# Reading a Minibinder Interface on a SnoaL-like Domain

## The starting design and how it sits

The target was a SnoaL-like domain-containing protein from Phyllobacteriaceae, and the sequence shown may be one domain of it. The binder was a minibinder of 79 residues. All structures here are computed models, and the direction of every binding change was likewise predicted by computation, never checked by measurement.

Target sequence: MKLTRRAVTAASGGLLVAPATAWGAASDTELRRELEAAVEAFFAGWASGDWSAFLDRCDETMTFQFPVGEQRGRHEPPNGKRALAAWTAAHKAQGNRITESIVDLKLFASDWIIICDRGSGTIGGGPYTGLHALFMRAGPTGRLIEFREYFGDIAT

Starting binder sequence: MKKKLKLKTMEDLREAIKLIKKSIEDDYSEDEILRLIKLLYKAAYYDGEDFEVEKGDYTIIAKPAGPDFNVENIEIYKN

The predicted pose of the binder on its target:
């Protein structure tokens, strides 16, 4: 059986699922607005060091992952949002900022938004420029149920 | 009722992309759809597992393989 990256579950469980899931589902237009808002909140968190607006858009059941790099790791629910919050808190505490984010590509597919961007700012007290690919997936409520970020050549 | 498209060559992929483009309401170019597929391929490669999305009337699955893009590791199904 092949492993897929579709939503881990439709919202809810049991015999109550069908009415509740229909009741909580967002339209395609609303889903895309939520995904765009999450990306904007992510960039704003990087620019200001205040990540609260971004974290508020993350579902308690989310998966958070860096698939490559020194911080490589996958954080499954219920630890996903906790790990993401810790990561954002660490960058804030270190005074790290990305104040310019130039989006090269924005794509929607299913319940995903995929962004390729070049970010510039200050990391570890020195100038930083990097290429990023952001993969964000929204659940039925419009909150993120999966976030992963790739660095380097995938963004090209 | 999913039907798997023939994907052995880049020509096959370009024909599948034309079909995907005709099925979407978004103003995505064929090049942007190709770029999406290549991003899915790289994501699957880095993750070591399939990456699946829907675009228009189609399901696109990238299967993990080597670092260089290989059409035979992309599957496209008409929903």

In the model, the binder laid helix 2 and strand 1 against a largely nonpolar face of the target. On the helix, binder Leu36 rested against target Leu107 and Ala109, Leu39 against Cys116 and Ile154, and Ala43 against Phe135. On the strand, binder Phe51 covered target Trp112, Phe135 and Arg148, while Val53 touched Ala109.

Charged pairs surrounded this core. Binder Asp26 paired with target Arg32, Arg35 with Asp104, Lys42 with Asp153, and Asp47 with Arg148. Binder Tyr28 and Lys55 each hydrogen-bonded to the backbone of target Phe108, and the backbone of binder Glu54 hydrogen-bonded to target Ser110. This design was the first running best.

## The aromatic patch beside Arg148

Round 1 combined two replacements, p.Tyr28Met in a loop and p.Asp47Lys on helix 2. If both were engineered into this binder, the target was predicted to find it a much looser partner. Tyr28 had touched target Leu107 and hydrogen-bonded to the backbone of Phe108; Asp47 had formed a salt bridge with target Arg148 and a hydrogen bond with Tyr150. The model gave no reliable placement for the altered binder, so its new contacts are unknown. Lysine would put like charge near Arg148, a probable contributor, but the two effects were not separated. The starting design stayed in place.

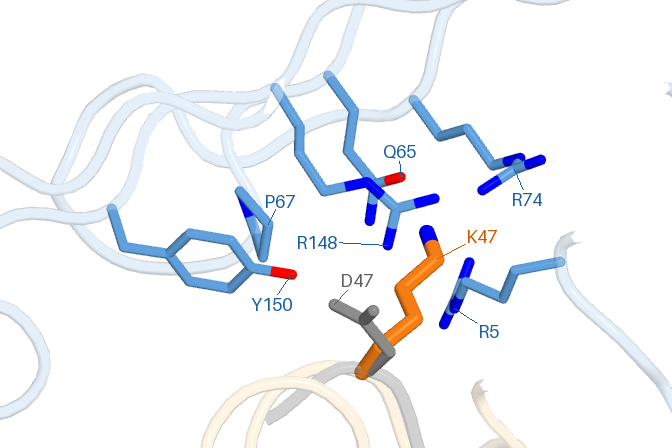
Binder p.Asp47Lys, laid onto the earlier design's pose, with the old side chain in gray, the new one in orange and target residues including Arg74, Arg148 and Tyr150 in blue. Here and below, any dashes link polar atoms that lie close in one sampled model; the description keeps to bonds found in a majority of the models.

Round 2 made one replacement on strand 1, p.Phe51Leu. Predicted binding with it worsened greatly. Phe51 had lain against target Trp112, Phe135 and Arg148; Leu51 kept only Phe135. Nearby, binder Asp47 gained contacts with target Gln65 and Tyr150, while Leu36 lost Ala109 and Tyr46 lost Val68. Leucine is nonpolar too, so the likely shortfall was its smaller, non-aromatic side chain. The running best did not change.

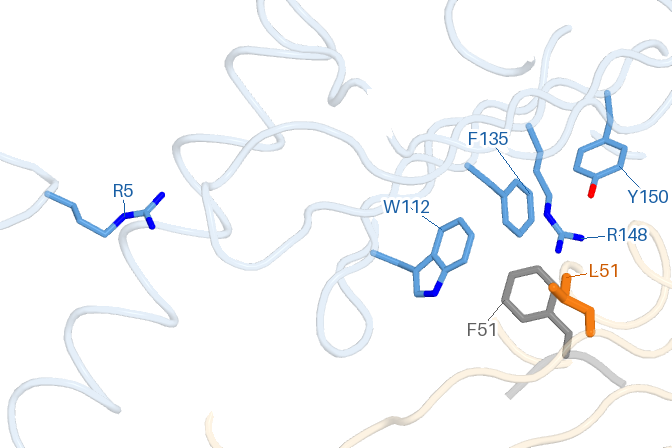
Binder p.Phe51Leu near target Trp112, Phe135, Arg148 and Tyr150.

Round 3 paired p.Phe51Gln with p.Thr59Ser on strand 2. The predicted change in binding was a large decrease. Gln51 exchanged Phe51's broad contacts for a single hydrogen bond to target Arg148. Position 59 had no steady target contact before or after. The whole pose also shifted, and three contacts were lost: binder Arg35 with target Asp104, Tyr46 with Asp153, and one backbone hydrogen bond from Glu54 to Ser110. A polar side chain probably suited the aromatic patch poorly, though the pair was not tested apart. The starting design was kept.

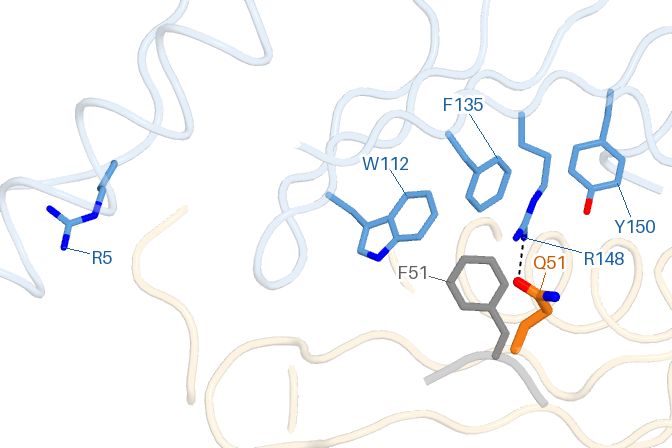
Binder p.Phe51Gln near target Trp112, Phe135, Arg148 and Tyr150.

## Helix 2 and the neighboring strand

Round 4 replaced one helix 2 residue, p.Tyr46His. Should it be adopted, the target was expected to be held about equally tightly. Tyr46 had touched target Val68, Tyr150 and Ile154 and hydrogen-bonded to Asp153. His46 kept Val68 and Tyr150 but lost the other two, and the pose shifted. The lost contacts apparently counted for little in the prediction. With no gain to carry forward, the running best remained the starting design.

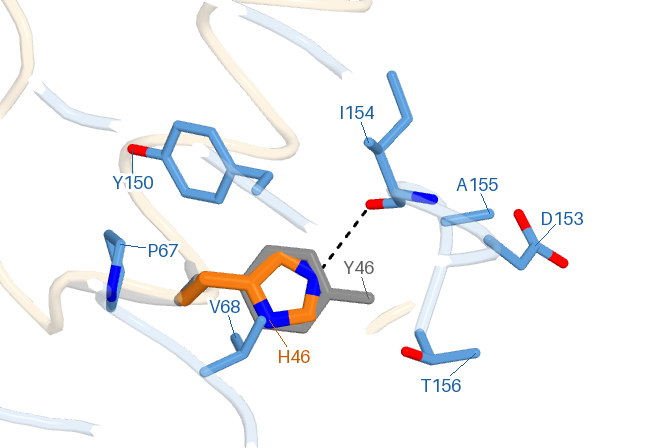
Binder p.Tyr46His near target Val68, Tyr150, Asp153 and Ile154.

Round 5 made two replacements on helix 2, p.Glu32Asp and p.Arg35Leu. If tested, the double variant was predicted to come out plainly behind the running best. Position 32 made only marginal contact either way, near target Leu105 and Leu107 before, and Lys2 and Leu107 after. Arg35 had paired with target Asp104 and rested on Leu105; Leu35 kept only Leu105. Binder Tyr46 also lost its hydrogen bond to Asp153. Loss of the positive charge at 35 may have contributed, but the pair leaves this open. Neither replacement was carried forward.

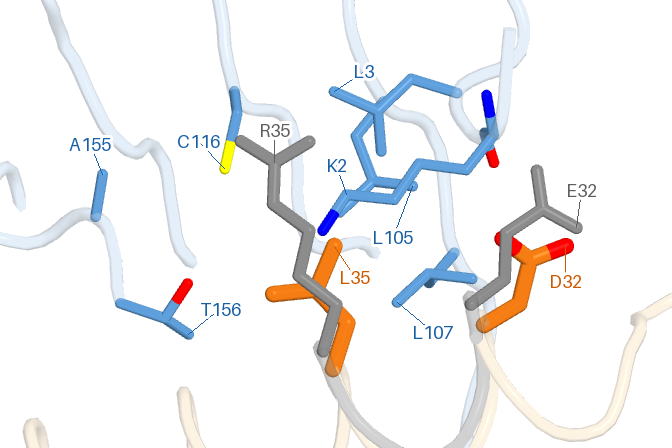
Binder p.Arg35Leu and p.Glu32Asp near target Lys2, Leu105 and Leu107.

Round 6 joined p.Tyr46Gln on helix 2 with p.Glu54Thr on strand 1. This form of the binder was predicted to grip the target more tightly, by a plain margin. Gln46 retained only target Tyr150 of Tyr46's contacts. Thr54 kept both backbone hydrogen bonds to target Ser110 and added another from its side chain. Binder Asp47 gained a hydrogen bond to Gln65, a salt bridge with Arg74 and contact with Tyr150. These gains may explain the improvement, but credit cannot be divided between the two replacements. Both were carried forward in a new running best.

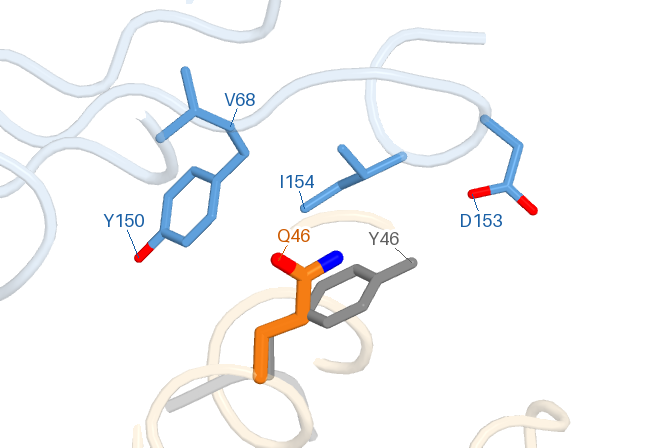
Binder p.Tyr46Gln near target Val68, Tyr150, Asp153 and Ile154.

## The strand along Ser110 and the helix facing it

Round 7 combined p.Lys42Tyr on helix 2 with p.Val53Met on strand 1. If both were engineered in, the target was predicted to find the binder a looser partner, plainly so. Lys42 had hydrogen-bonded to the backbone of target Asp153 and touched Ile154; Tyr42 kept only Ile154. Met53 kept Val53's contact with Ala109 and added Trp112, Ile114 and Phe135. Elsewhere, binder Asp47 lost Arg74, and Thr54 lost two of its hydrogen bonds to Ser110. The lost polar contacts may have outweighed the added nonpolar ones. The round 6 design remained the running best.

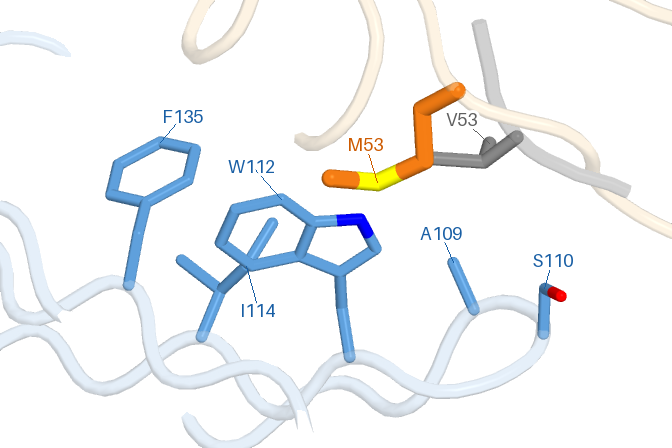
Binder p.Val53Met near target Ala109, Trp112, Ile114 and Phe135.

Round 8 paired p.Ala43Leu on helix 2 with p.Phe51Arg on strand 1. Predicted binding with the pair worsened greatly. Ala43 had touched target Phe135 and Tyr150, and Phe51 had covered Trp112, Phe135 and Arg148. No dependable arrangement emerged for the new side chains. An arginine at 51 would bring positive charge toward target Arg148, a plausible part of the problem, but the bulkier residue at 43 was not examined separately. The running best was unchanged.

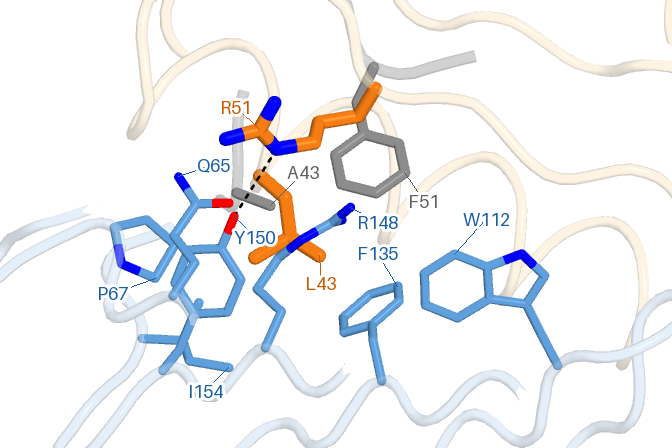
Binder p.Phe51Arg and p.Ala43Leu near target Trp112, Phe135, Arg148 and Tyr150.

Round 9 made a single replacement on strand 1, p.Thr54Asp. The predicted change in binding was a plain decrease. Asp54 preserved the backbone hydrogen bonds to target Ser110 but lost the one from Thr54's side chain. Binder Asp47 also lost its salt bridge with target Arg74. The simplest inference is that a neutral hydroxyl suited this spot better than a negative charge. Thr54 therefore stayed.

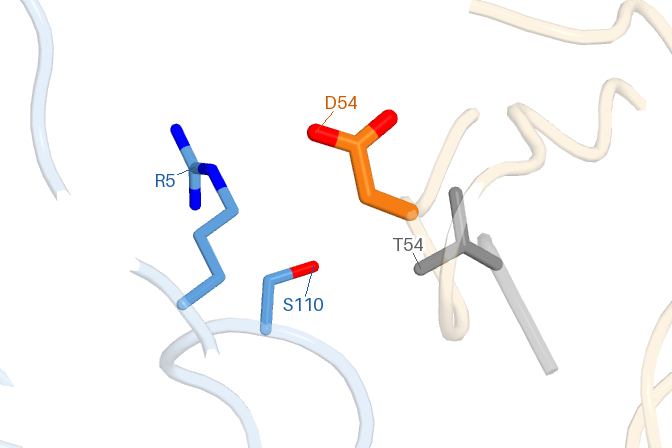
Binder p.Thr54Asp near target Arg5 and Ser110.

## The Asp104 end of helix 2

Round 10 made two helix 2 replacements, p.Arg35Gln and p.Ala43Glu. Should both be adopted, the target was expected to be held much more weakly. Arg35 had paired with target Asp104 and touched Leu105, while Ala43 had rested against Phe135 and Tyr150. The variant's pose was too uncertain to read. Glutamate would place a charge beside two aromatic residues, which may have been costly, but the loss of charge at 35 could also have mattered. Both original residues were retained.

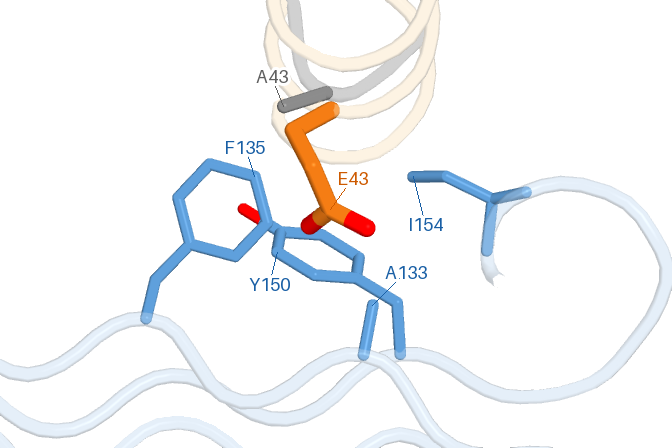
Binder p.Ala43Glu, laid onto the earlier design's pose, near target Ala133, Phe135, Tyr150 and Ile154.

Round 11 changed position 35 alone, with p.Arg35Lys. If tested, this variant was predicted to come out plainly ahead of the running best. Lys35 kept the contact with target Leu105, but the salt bridge with Asp104 no longer appeared. The contacts therefore do not explain the gain. What can be said is that lysine preserved a long, positively charged side chain. It joined Gln46 and Thr54 in the new running best.

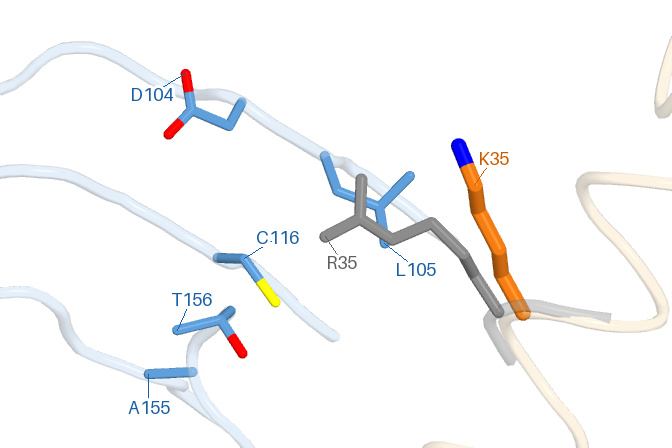
Binder p.Arg35Lys near target Asp104, Leu105 and Cys116.

## The nonpolar contact at Cys116 and Ile154

Round 12 combined p.Leu39Glu on helix 2 with p.Val53Ile on strand 1. This form was predicted to grip the target much less tightly. Leu39 had rested against target Cys116 and Ile154, and Val53 against Ala109. The replacement contacts could not be modeled with confidence. A charged side chain at 39 would fit poorly beside nonpolar residues, a likely factor, but this round could not exclude a contribution from Ile53. The running best stood.

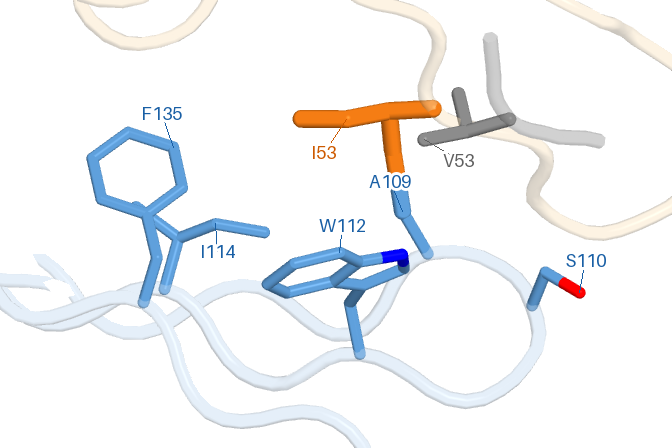
Binder p.Val53Ile near target Ala109, Trp112, Ile114 and Phe135.

Round 13 placed p.Leu39Glu alongside p.Asp68Asn, a loop replacement. If the two were engineered in, the target was predicted to find the binder a much looser partner. Leu39 again stood to lose target Cys116 and Ile154, whereas Asp68 had no steady target contact to lose. The model again offered no trustworthy pose. Position 39 was the more likely source of the trouble, on the evidence of the old contacts. Neither replacement was kept.

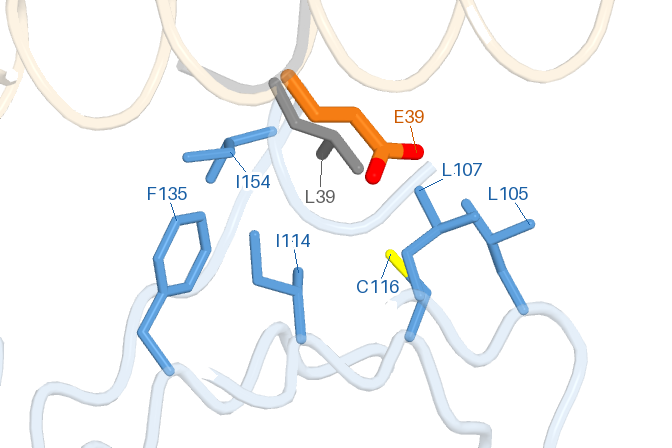
Binder p.Leu39Glu, laid onto the earlier design's pose, near target Leu107, Cys116, Phe135 and Ile154.

Round 14 tested p.Asp68Asn alone. Predicted binding with it held at about the same level. Neither Asp68 nor Asn68 made a steady target contact, so removing the negative charge there had little visible consequence at the interface. Asp68 was left in the running best.

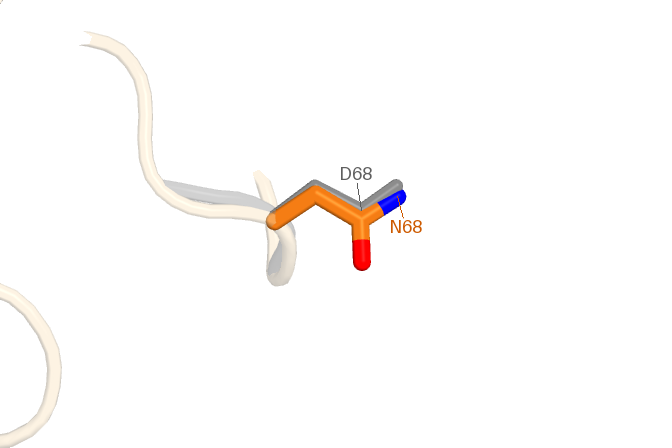
Binder p.Asp68Asn, with the old binder laid onto the new pose and no target residue close enough to be drawn.

Round 15 tested p.Leu39Glu alone. The predicted change in binding was a large decrease. Leu39's contacts with target Cys116 and Ile154 had no confidently modeled successor. With no second replacement present, the predicted loss belonged to position 39 itself, and a charge set against a nonpolar surface is the probable reason. Leu39 was retained.

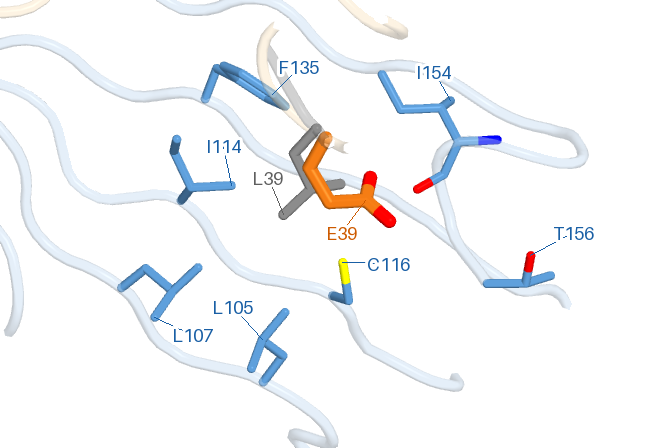
Binder p.Leu39Glu, laid onto the earlier design's pose, near target Leu107, Cys116, Ile154 and Thr156.

Round 16 joined p.Leu39Glu with p.Thr59Ser on strand 2. Should both be adopted, the target was expected to be held much more weakly. Thr59 had no steady target contact, while Leu39 had its usual nonpolar ones, and the new pose was again unreliable. The glutamate was probably sufficient to account for the result, as it had been alone. The running best carried on unchanged.

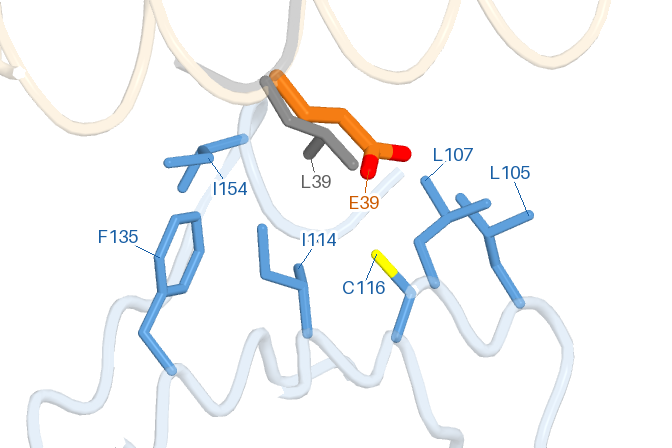
Binder p.Leu39Glu, laid onto the earlier design's pose, near target Leu105, Ile114, Cys116 and Ile154.

## The arginine pair and Tyr150

Round 17 combined p.Glu49Gln in a loop with p.Phe51Tyr on strand 1. If tested, the pair was predicted to come out far behind the running best. Glu49 had formed salt bridges with target Arg74 and Arg148, and Phe51 had covered Trp112 and Phe135. No firm pose was available for the variant. Glutamine lacks the negative charge needed for those salt bridges, a possible cause, but the added hydroxyl of Tyr51 was not ruled out. Glu49 and Phe51 stayed.

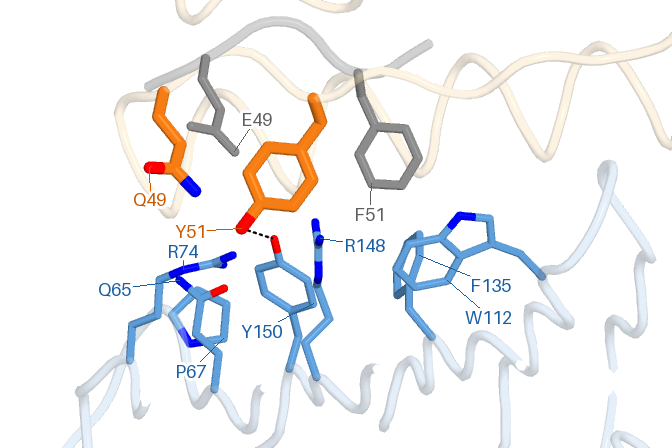
Binder p.Phe51Tyr and p.Glu49Gln near target Arg74, Trp112, Phe135 and Arg148.

Round 18 returned to helix 2 with p.Gln46Ile. This form was predicted to grip the target about as tightly as before. Ile46 kept Gln46's contact with target Tyr150 and added Ile154. That extra nonpolar contact brought no clear predicted benefit, which again suggests a position of modest influence. Gln46 remained.

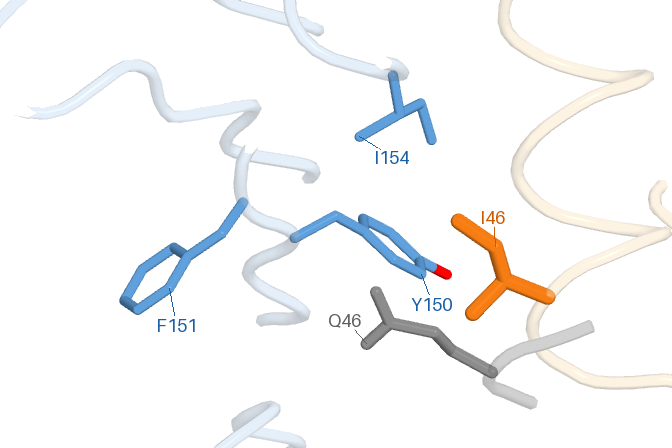
Binder p.Gln46Ile near target Tyr150, Phe151 and Ile154.

Round 19 replaced one helix 2 residue, p.Asp47Gly. If it were engineered in, the target was predicted to find the binder a much looser partner. Asp47 had hydrogen-bonded to target Gln65 and Tyr150, formed salt bridges with Arg74 and Arg148, and rested against Tyr150. Gly47 had only a faint contact with Gln65, although binder Phe51 gained Arg148. Glycine has no side chain to supply the lost charge, the likeliest reason for the drop. Asp47 was kept.

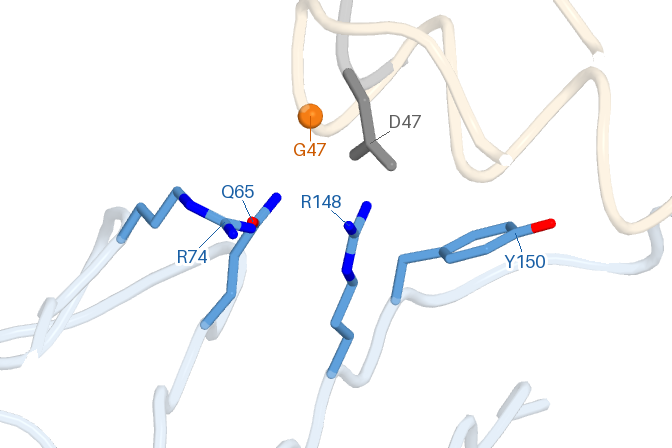
Binder p.Asp47Gly near target Gln65, Arg74, Arg148 and Tyr150.

## The complete interface

The overall best was the round 11 design, carrying p.Tyr46Gln, p.Glu54Thr and p.Arg35Lys. It was predicted to bind far better than the starting design, and its modeled interface was confident.

Final binder sequence: MKKKLKLKTMEDLREAIKLIKKSIEDDYSEDEILKLIKLLYKAAYQDGEDFEVTKGDYTIIAKPAGPDFNVENIEIYKN

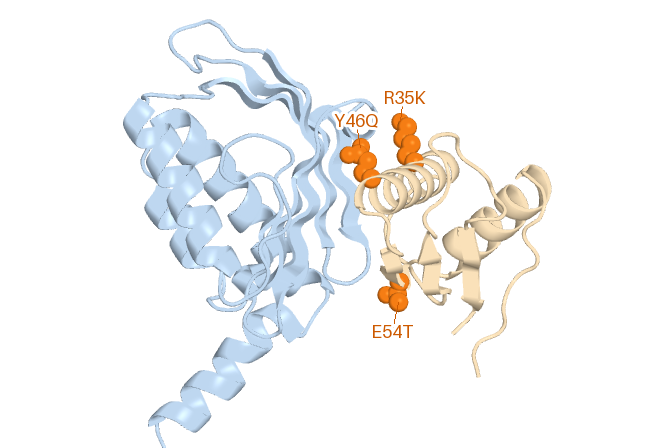
The whole final complex, with the target in pale blue, the binder in pale orange, and the side chains that differ from the start as orange spheres.

## What this target wants from a binder

The predictions favored a nonpolar center ringed by well-placed charge. Binder Phe51 belonged against target Trp112 and Phe135. Leucine there was predicted to be much worse on its own, and glutamine, arginine and tyrosine fared just as badly in combinations. Leu39 needed to stay nonpolar against Cys116 and Ile154, since glutamate alone brought a large predicted loss.

Near target Arg74 and Arg148, the predictions favored negative charge. Asp47 was the clearest case, because glycine alone was strongly disfavored. Glu49 probably helped, but it was changed only together with Phe51.

At position 54, beside target Ser110, threonine was favored over aspartate. At 35, lysine was favored over arginine for reasons the contacts do not show, and leucine and glutamine appeared only in losing pairs. Position 46 was forgiving, and the single change at 68 made little difference.

Positions 28, 42, 43 and 53 were never changed alone, so keeping their original residues is the cautious choice. Above all, the predictions advise against putting charge into the nonpolar center or removing the acid that faces the target's arginines.